Mutating a minibinder against the heme-degrading monooxygenase HmoA

The starting design was a 66-residue minibinder, a series of strands followed by a helix, and it had no reliably predicted position on its target, HmoA from Actinomycetes. All structures and outcomes described here were computed, and none was measured.

Target sequence: MYVAMFWAKVRPEWQNEEYASIGMRMFERASSMPGFVALHKFDVPDGRELAIAYFETAEAMDAWYHDPEHRAVQVLGRQEILEDYTIEILEMTRSYTKSSSTFTHTDEEQRAADRVVGEARAS

Starting binder sequence: MEFTETEDEVRLSIGDLEFIVRDNQLIQRPRDPGDPSTKEFKLSPAQARRFIRLLRRTFRAARRRR

Predicted complex (target, then binder):
């Protein structure tokens, strides 16, 4: 699984409903791409944002990057919307939840866990 | 929003997520301790340095709002 992390500062004149509308349309378009998994977006004070887009493969992420409508928004972002930005591309090495349990442990690890519980309770 | 930096790691909690940079890894997990979901990403040394700067900058921006 591949992840694109986008860290940006939006120019004050673009901290408005027009930018919000562009963002919503880009989310809708990204969510229809083959291999799209999810998008998380966080607003930070001072017009900053963090957006995290998840794709099944590098090819899926590359297809999103080259999407013509996304490319147009990238050009507008670089020219007018954004004061600065950073993009980090990451490959996921590990992902798990309790319910997706390929998790196992040794008897020694179990004994270590039991000692941790005993020490916490004695405190 | 909480930020901590020690000799071994940098950590930022924002929204429903926590980001930890340690040993050239980015660890992302829910802030809810009842949710054990975890994602791990390998970072190059250069990526790790950039991520630490971004986490630190994000916290500083949030703190100016009080």

Each step mutated the current lead, meaning the best design up to that point, and was compared with it.

Step 1. Thr38→Phe in the fifth strand and Leu54→Arg in the helix together strengthened the modelled interaction, and the variant became the current lead. A defined pose emerged. Binder Phe38 lay against target Arg94, Ser95 and Tyr96, pairing its backbone with that of Tyr96. Binder Arg54 rested on target Trp7 and Thr86 and formed a salt bridge with Glu88. The aromatic surface and the charge pair could each have anchored the binder, but their contributions were not separated.

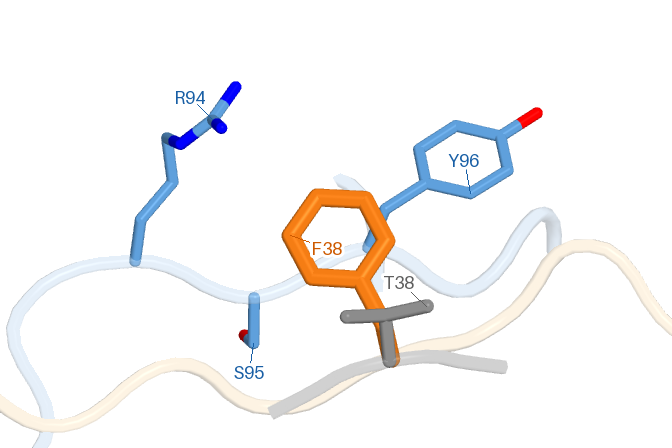
Thr38→Phe beside target Arg94, Ser95 and Tyr96, with the old side chain gray, the new one orange and target residues blue. These views use one predicted model apiece and draw its polar contacts as dashes; some don't hold up in repeat predictions, and the text doesn't count them.

Step 2. Gln28→Val, in the fourth strand, made predicted affinity far lower and was discarded. The glutamine had leaned on target Tyr54 and hydrogen-bonded to it, whereas the valine variant could not be placed with confidence. Valine is shorter and has no polar group, so reach and hydrogen bonding may both have mattered.

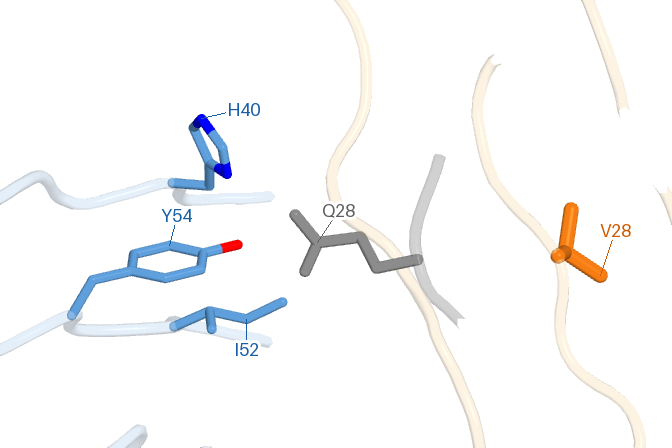
Gln28→Val overlaid on the earlier pose, with target His40, Ile52 and Tyr54.

Step 3. Phe41→Val, in the fifth strand, was predicted to impair binding, so phenylalanine stayed. Its ring had covered a largely nonpolar patch formed by target Val3, Leu90, Glu91 and Met92. With valine the pose became uncertain, probably because the smaller side chain could not span that surface.

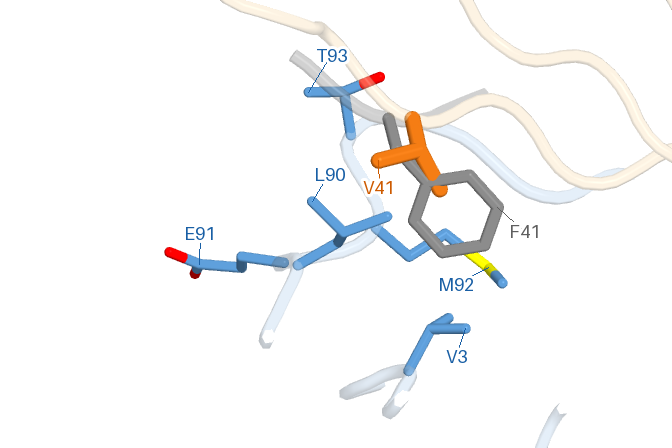
Phe41→Val among target Val3, Leu90, Glu91, Met92 and Thr93.

Step 4. Phe51→Leu, in the helix, was expected to enhance affinity and was kept. Phenylalanine had touched target Met5 and Trp7, while leucine touched only Trp7. Elsewhere, binder Met1, Leu55 and Phe59 gained contacts with target Pro45, Trp7 and Val44, respectively, and binder Arg57 no longer sat near the like charge of target Arg48. Binder Leu26 lost its contact with target Met5, and binder Arg64 its salt bridge to target Asp46. The smaller side chain may have let the helix settle more favorably.

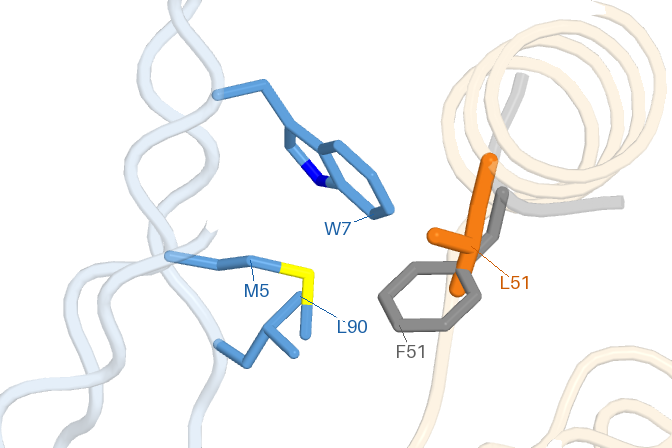
Phe51→Leu near target Met5, Trp7 and Leu90.

Step 5. With Arg57→Glu in the helix, predicted affinity was higher, and the mutation was carried forward. Arginine had no stable partner, but glutamate formed a salt bridge with target Arg48, a likely source of the gain. Binder Leu26 and Leu51 also met target Met5. Meanwhile, binder Met1 and Phe59 lost their contacts around target Val44 and Pro45, and binder Arg64 approached the like charge of target Arg48.

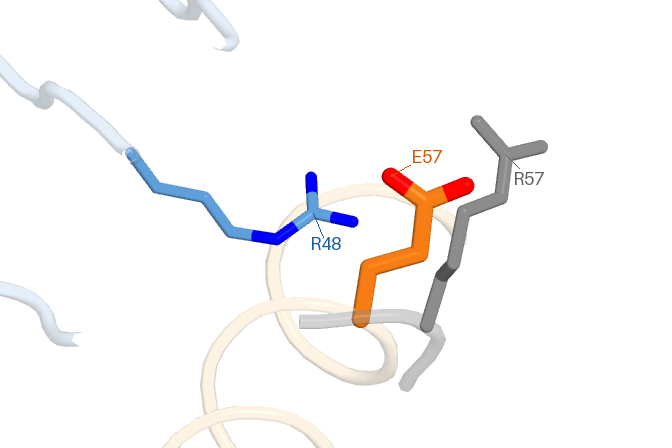
Arg57→Glu beside target Arg48.

Step 6. Phe59→Tyr, also in the helix, left the modelled interaction essentially unchanged and was not adopted. Neither ring made lasting contact with the target, so the added hydroxyl apparently had nothing to engage.

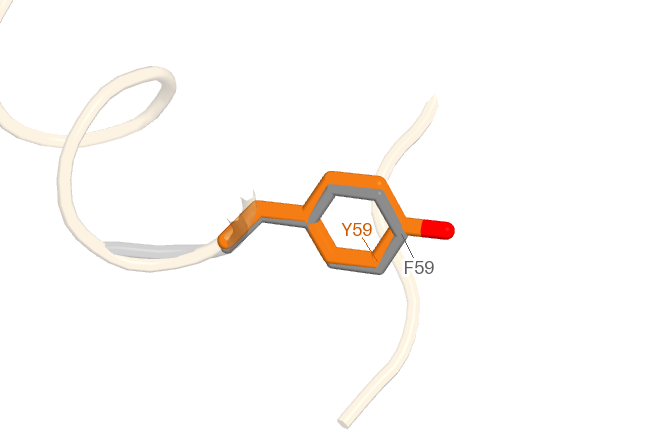
Phe59→Tyr, with no target residue near enough to draw.

Step 7. Lys39→Leu, in the fifth strand, made little difference to predicted affinity, and lysine remained. It had lain against target Met1, Tyr54 and Met92, and leucine kept the Met1 and Tyr54 contacts. This suggested that lysine contributed through its hydrocarbon stem more than its charge.

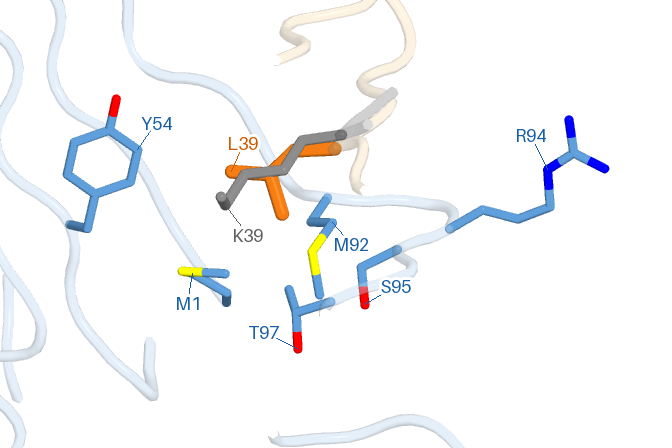
Lys39→Leu with target residues including Met1, Tyr54 and Met92.

Step 8. Phe19→Thr, in the third strand, was expected to hurt binding severely and was rejected. Phenylalanine had nestled against target Phe42 and Ile52, and without it no dependable pose was found. A small, polar threonine was presumably a poor match for these hydrophobic strand residues.

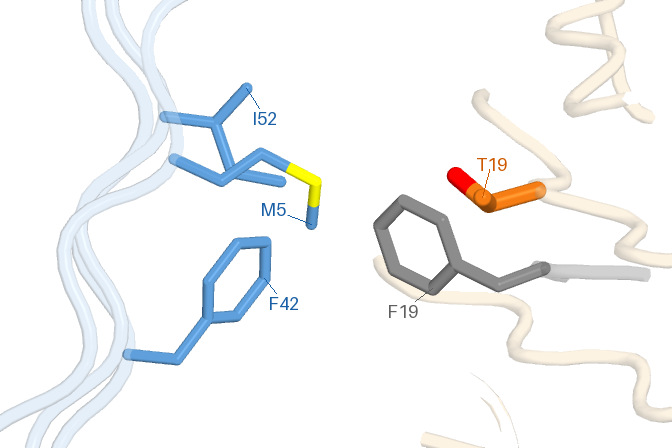
Phe19→Thr near target Met5, Phe42 and Ile52.

Step 9. After Phe38→Ile, Glu40→Val and Gln47→Gly, the modelled interaction was much weaker, and none was kept. In the current lead, Phe38 lay along target residues 94 to 96. Binder Glu40, on the same strand, made backbone hydrogen bonds with target Thr93 and Arg94 and a salt bridge with Arg94. Binder Gln47, in the helix, hydrogen-bonded to the backbone of target Ile89. The variant had no settled pose, and with a ring, a charge and an amide removed together, no single loss could be blamed.

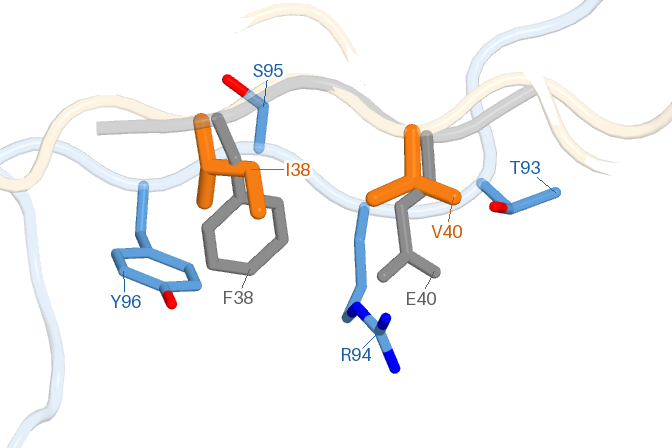
Glu40→Val and Phe38→Ile along target Thr93, Arg94, Ser95 and Tyr96.

Step 10. Asn24→Gly and Arg31→Ala in loops, with Arg65→Ala near the helix end, were predicted to improve binding, and all three entered the current lead. Neither loop position engaged the target steadily before or after, and Ala65 touched target Pro45 as the arginine had. The contacts did not explain the gain.

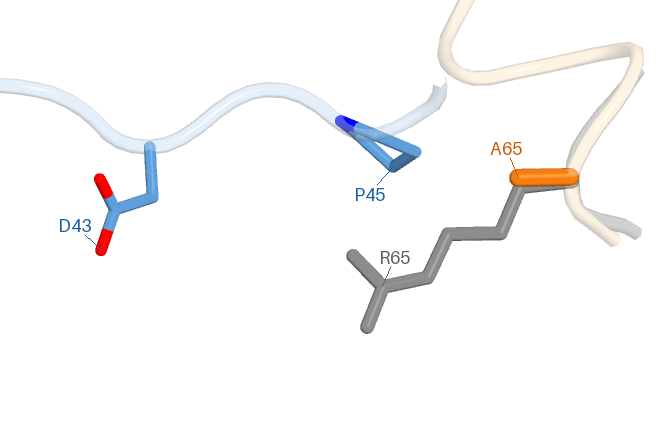
Arg65→Ala near target Asp43 and Pro45.

Step 11. The strand mutations Phe19→Lys, Phe38→Leu and Glu40→Phe sharply lowered predicted affinity and were dropped. The binder could no longer be placed reliably. Lysine put a charge where phenylalanine had met target Met5, Phe42 and Ile52, leucine removed the ring beside target Tyr96, and Phe40 could not form a salt bridge with target Arg94. Any of these could have contributed.

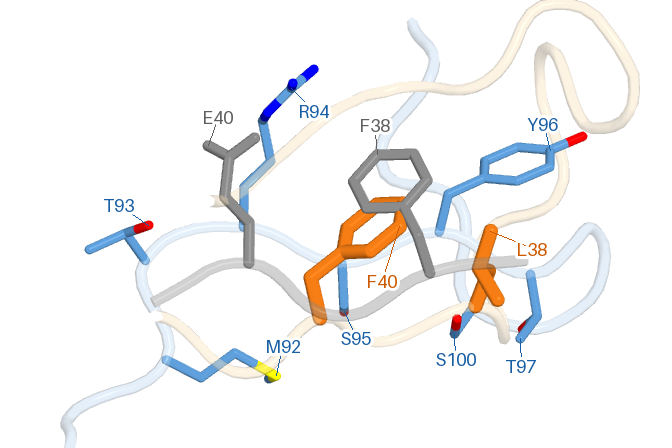
Glu40→Phe and Phe38→Leu overlaid on the earlier pose, with target Met92 through Thr97 and Ser100.

Step 12. Gln28→Ile was expected to reduce affinity greatly, so glutamine was retained. Isoleucine could not supply the hydrogen bond to target Tyr54, and the pose again became uncertain. A larger nonpolar side chain thus did not repair what valine had lost, pointing to a need for glutamine's polar tip or its more flexible shape.

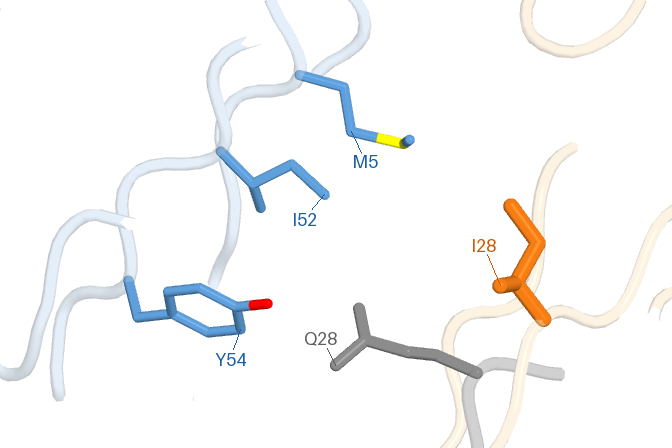
Gln28→Ile overlaid on the earlier pose, with target Met5, Ile52 and Tyr54.

Step 13. Combining Gln28→Arg with Arg54→Lys made the modelled interaction far weaker, and the current lead stood. Binder Arg28 still hydrogen-bonded to target Tyr54 and added a bond to His40. Binder Arg54, although near the like charge of target Arg48, had touched target Trp7, hydrogen-bonded to Thr86 and by now formed its salt bridge with Asp84. Lysine kept only the Trp7 contact, and binder Phe38 lost touch with target Ser95. The lost polar contacts offered one explanation, but the bulk and charge of Arg28 could also have been responsible.

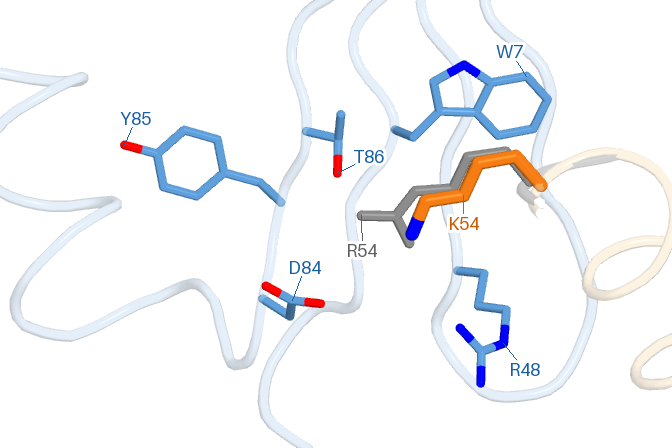
Arg54→Lys with target Trp7, Arg48, Asp84, Tyr85 and Thr86.

Step 14. Gln25→Arg, in the fourth strand, and Arg54→Leu were together predicted to impair binding and were set aside. Binder position 25 had no consistent partner in either form. Leu54 still lay against target Trp7 and Thr86 but gave up the Asp84 salt bridge and the Thr86 hydrogen bond, a plausible though unisolated cause. Binder Phe19 also lost contact with target Phe42.

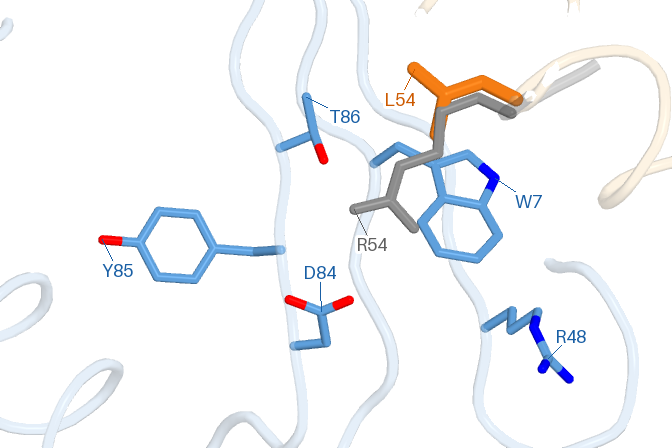
Arg54→Leu with target Trp7, Arg48, Asp84, Tyr85 and Thr86.

Step 15. Arg53→Asp and Arg54→Gln, neighbors in the helix, left predicted affinity about level and were not taken up. Binder position 53 lost a glancing contact with target Thr86. Gln54 kept the contact with target Trp7 and the hydrogen bond to Thr86, shedding both the Asp84 salt bridge and the like-charge approach to Arg48. Binder Glu57 settled against target Arg48, while binder Phe19 left target Phe42. The hydrogen bond may therefore have mattered more than positive charge, although Asp53 could have compensated.

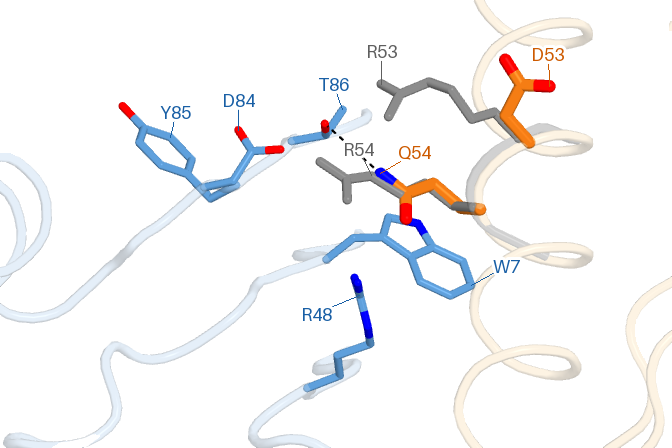
Arg54→Gln and Arg53→Asp with target Trp7, Arg48, Asp84, Tyr85 and Thr86.

Step 16. Phe41→Tyr with Ala62→Glu, late in the helix, weakened the modelled interaction, and neither was retained. Tyrosine covered the same target residues as phenylalanine, and Glu62 rested on target Pro45, which alanine had only grazed. However, binder Lys39 lost target Met1, and binder Leu51 lost target Met5. A hydroxyl in a mostly nonpolar patch may have disturbed the fit, but the glutamate could not be excluded.

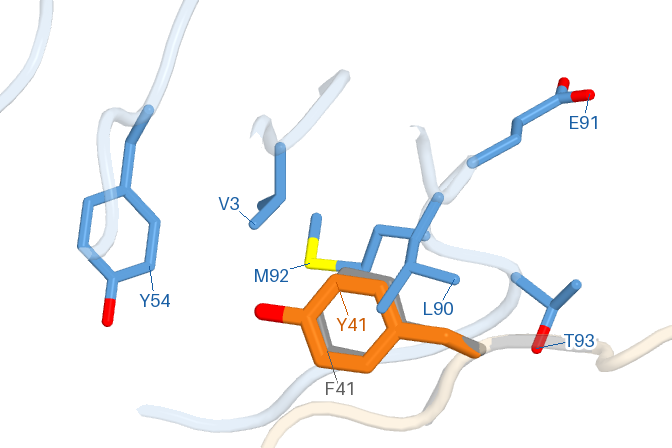
Phe41→Tyr among target Val3, Tyr54 and Leu90 through Thr93.

Step 17. Lys39→Leu, repeated on the current lead, was expected neither to help nor to hurt, and lysine again stayed. This time leucine preserved the contacts with target Met1, Tyr54 and Met92, while binder Phe19 lost target Phe42. The result again suggested that either hydrocarbon chain could serve here.

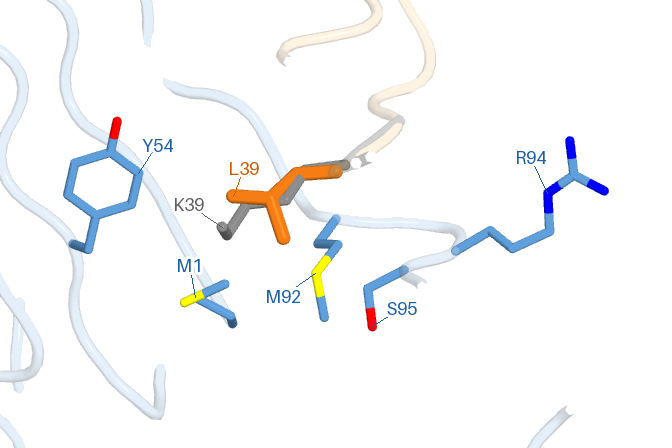
Lys39→Leu near target Met1, Tyr54, Met92, Arg94 and Ser95.

Step 18. Leu55→Met, in the helix, gave higher predicted affinity and was adopted. Both side chains lay against target Trp7, and the only other contact change was that binder Phe19 parted from target Phe42. Flexible, sulfur-containing methionine may have fitted the indole ring better, but the contacts alone did not account for the gain.

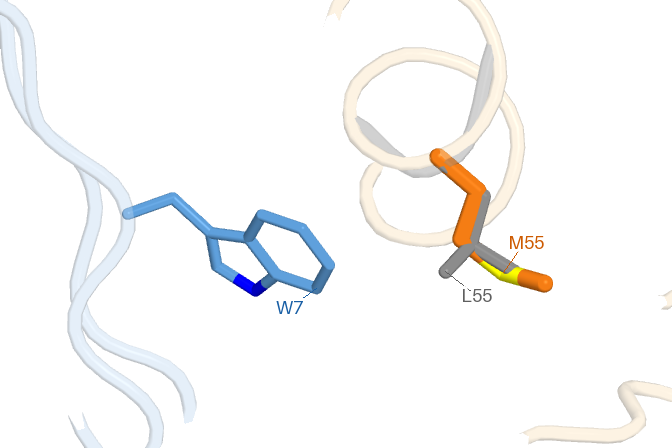
Leu55→Met beside target Trp7.

The design from step 18 was the best overall, with a confidently modelled interface and far stronger predicted binding than the start. It carried Asn24→Gly, Arg31→Ala, Thr38→Phe, Phe51→Leu, Leu54→Arg, Leu55→Met, Arg57→Glu and Arg65→Ala.

Final binder sequence: MEFTETEDEVRLSIGDLEFIVRDGQLIQRPADPGDPSFKEFKLSPAQARRLIRRMRETFRAARRAR

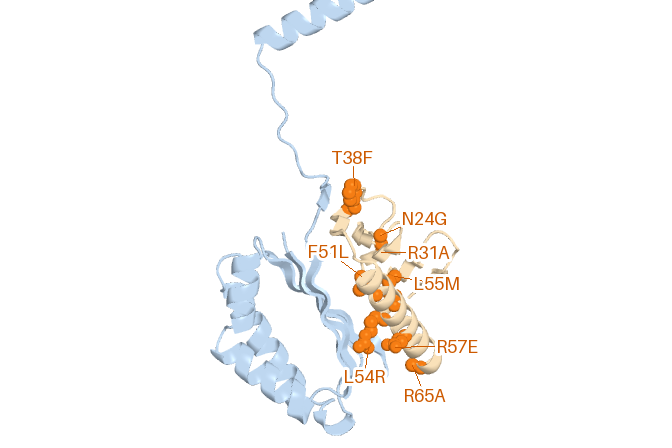
The whole final complex, with the target pale blue, the binder pale orange and side chains that differ from the start as orange spheres.

For this target, the predictions favored a binder strand that paired its backbone with target Thr93, Arg94 and Tyr96. That strand carried an aromatic Phe38, an acidic Glu40 opposite target Arg94, and a large nonpolar Phe41 over target Val3, Leu90 and Met92. On the other binder strands, they favored hydrophobic Phe19 against target Met5, Leu50 and Ile52, and the neutral amide of Gln28 at target Tyr54.

Along the binder helix, the predictions favored flexible nonpolar Leu51 and Met55 around target Trp7, an acid at position 57 facing target Arg48, and a side chain at position 54 that hydrogen-bonded to target Thr86, as arginine did and glutamine did alongside Asp53. Binder Gln47 and Arg50 added polar links to the target's Ile89 backbone and Glu88, though neither was tested alone.

The clearest changes to avoid, by these predictions, were branched nonpolar residues at binder position 28 and small replacements for Phe19 or Phe41. Combinations that replaced both Phe38 and Glu40 also fared poorly, while leucine at position 39 and tyrosine at position 59 were tolerated without predicted benefit.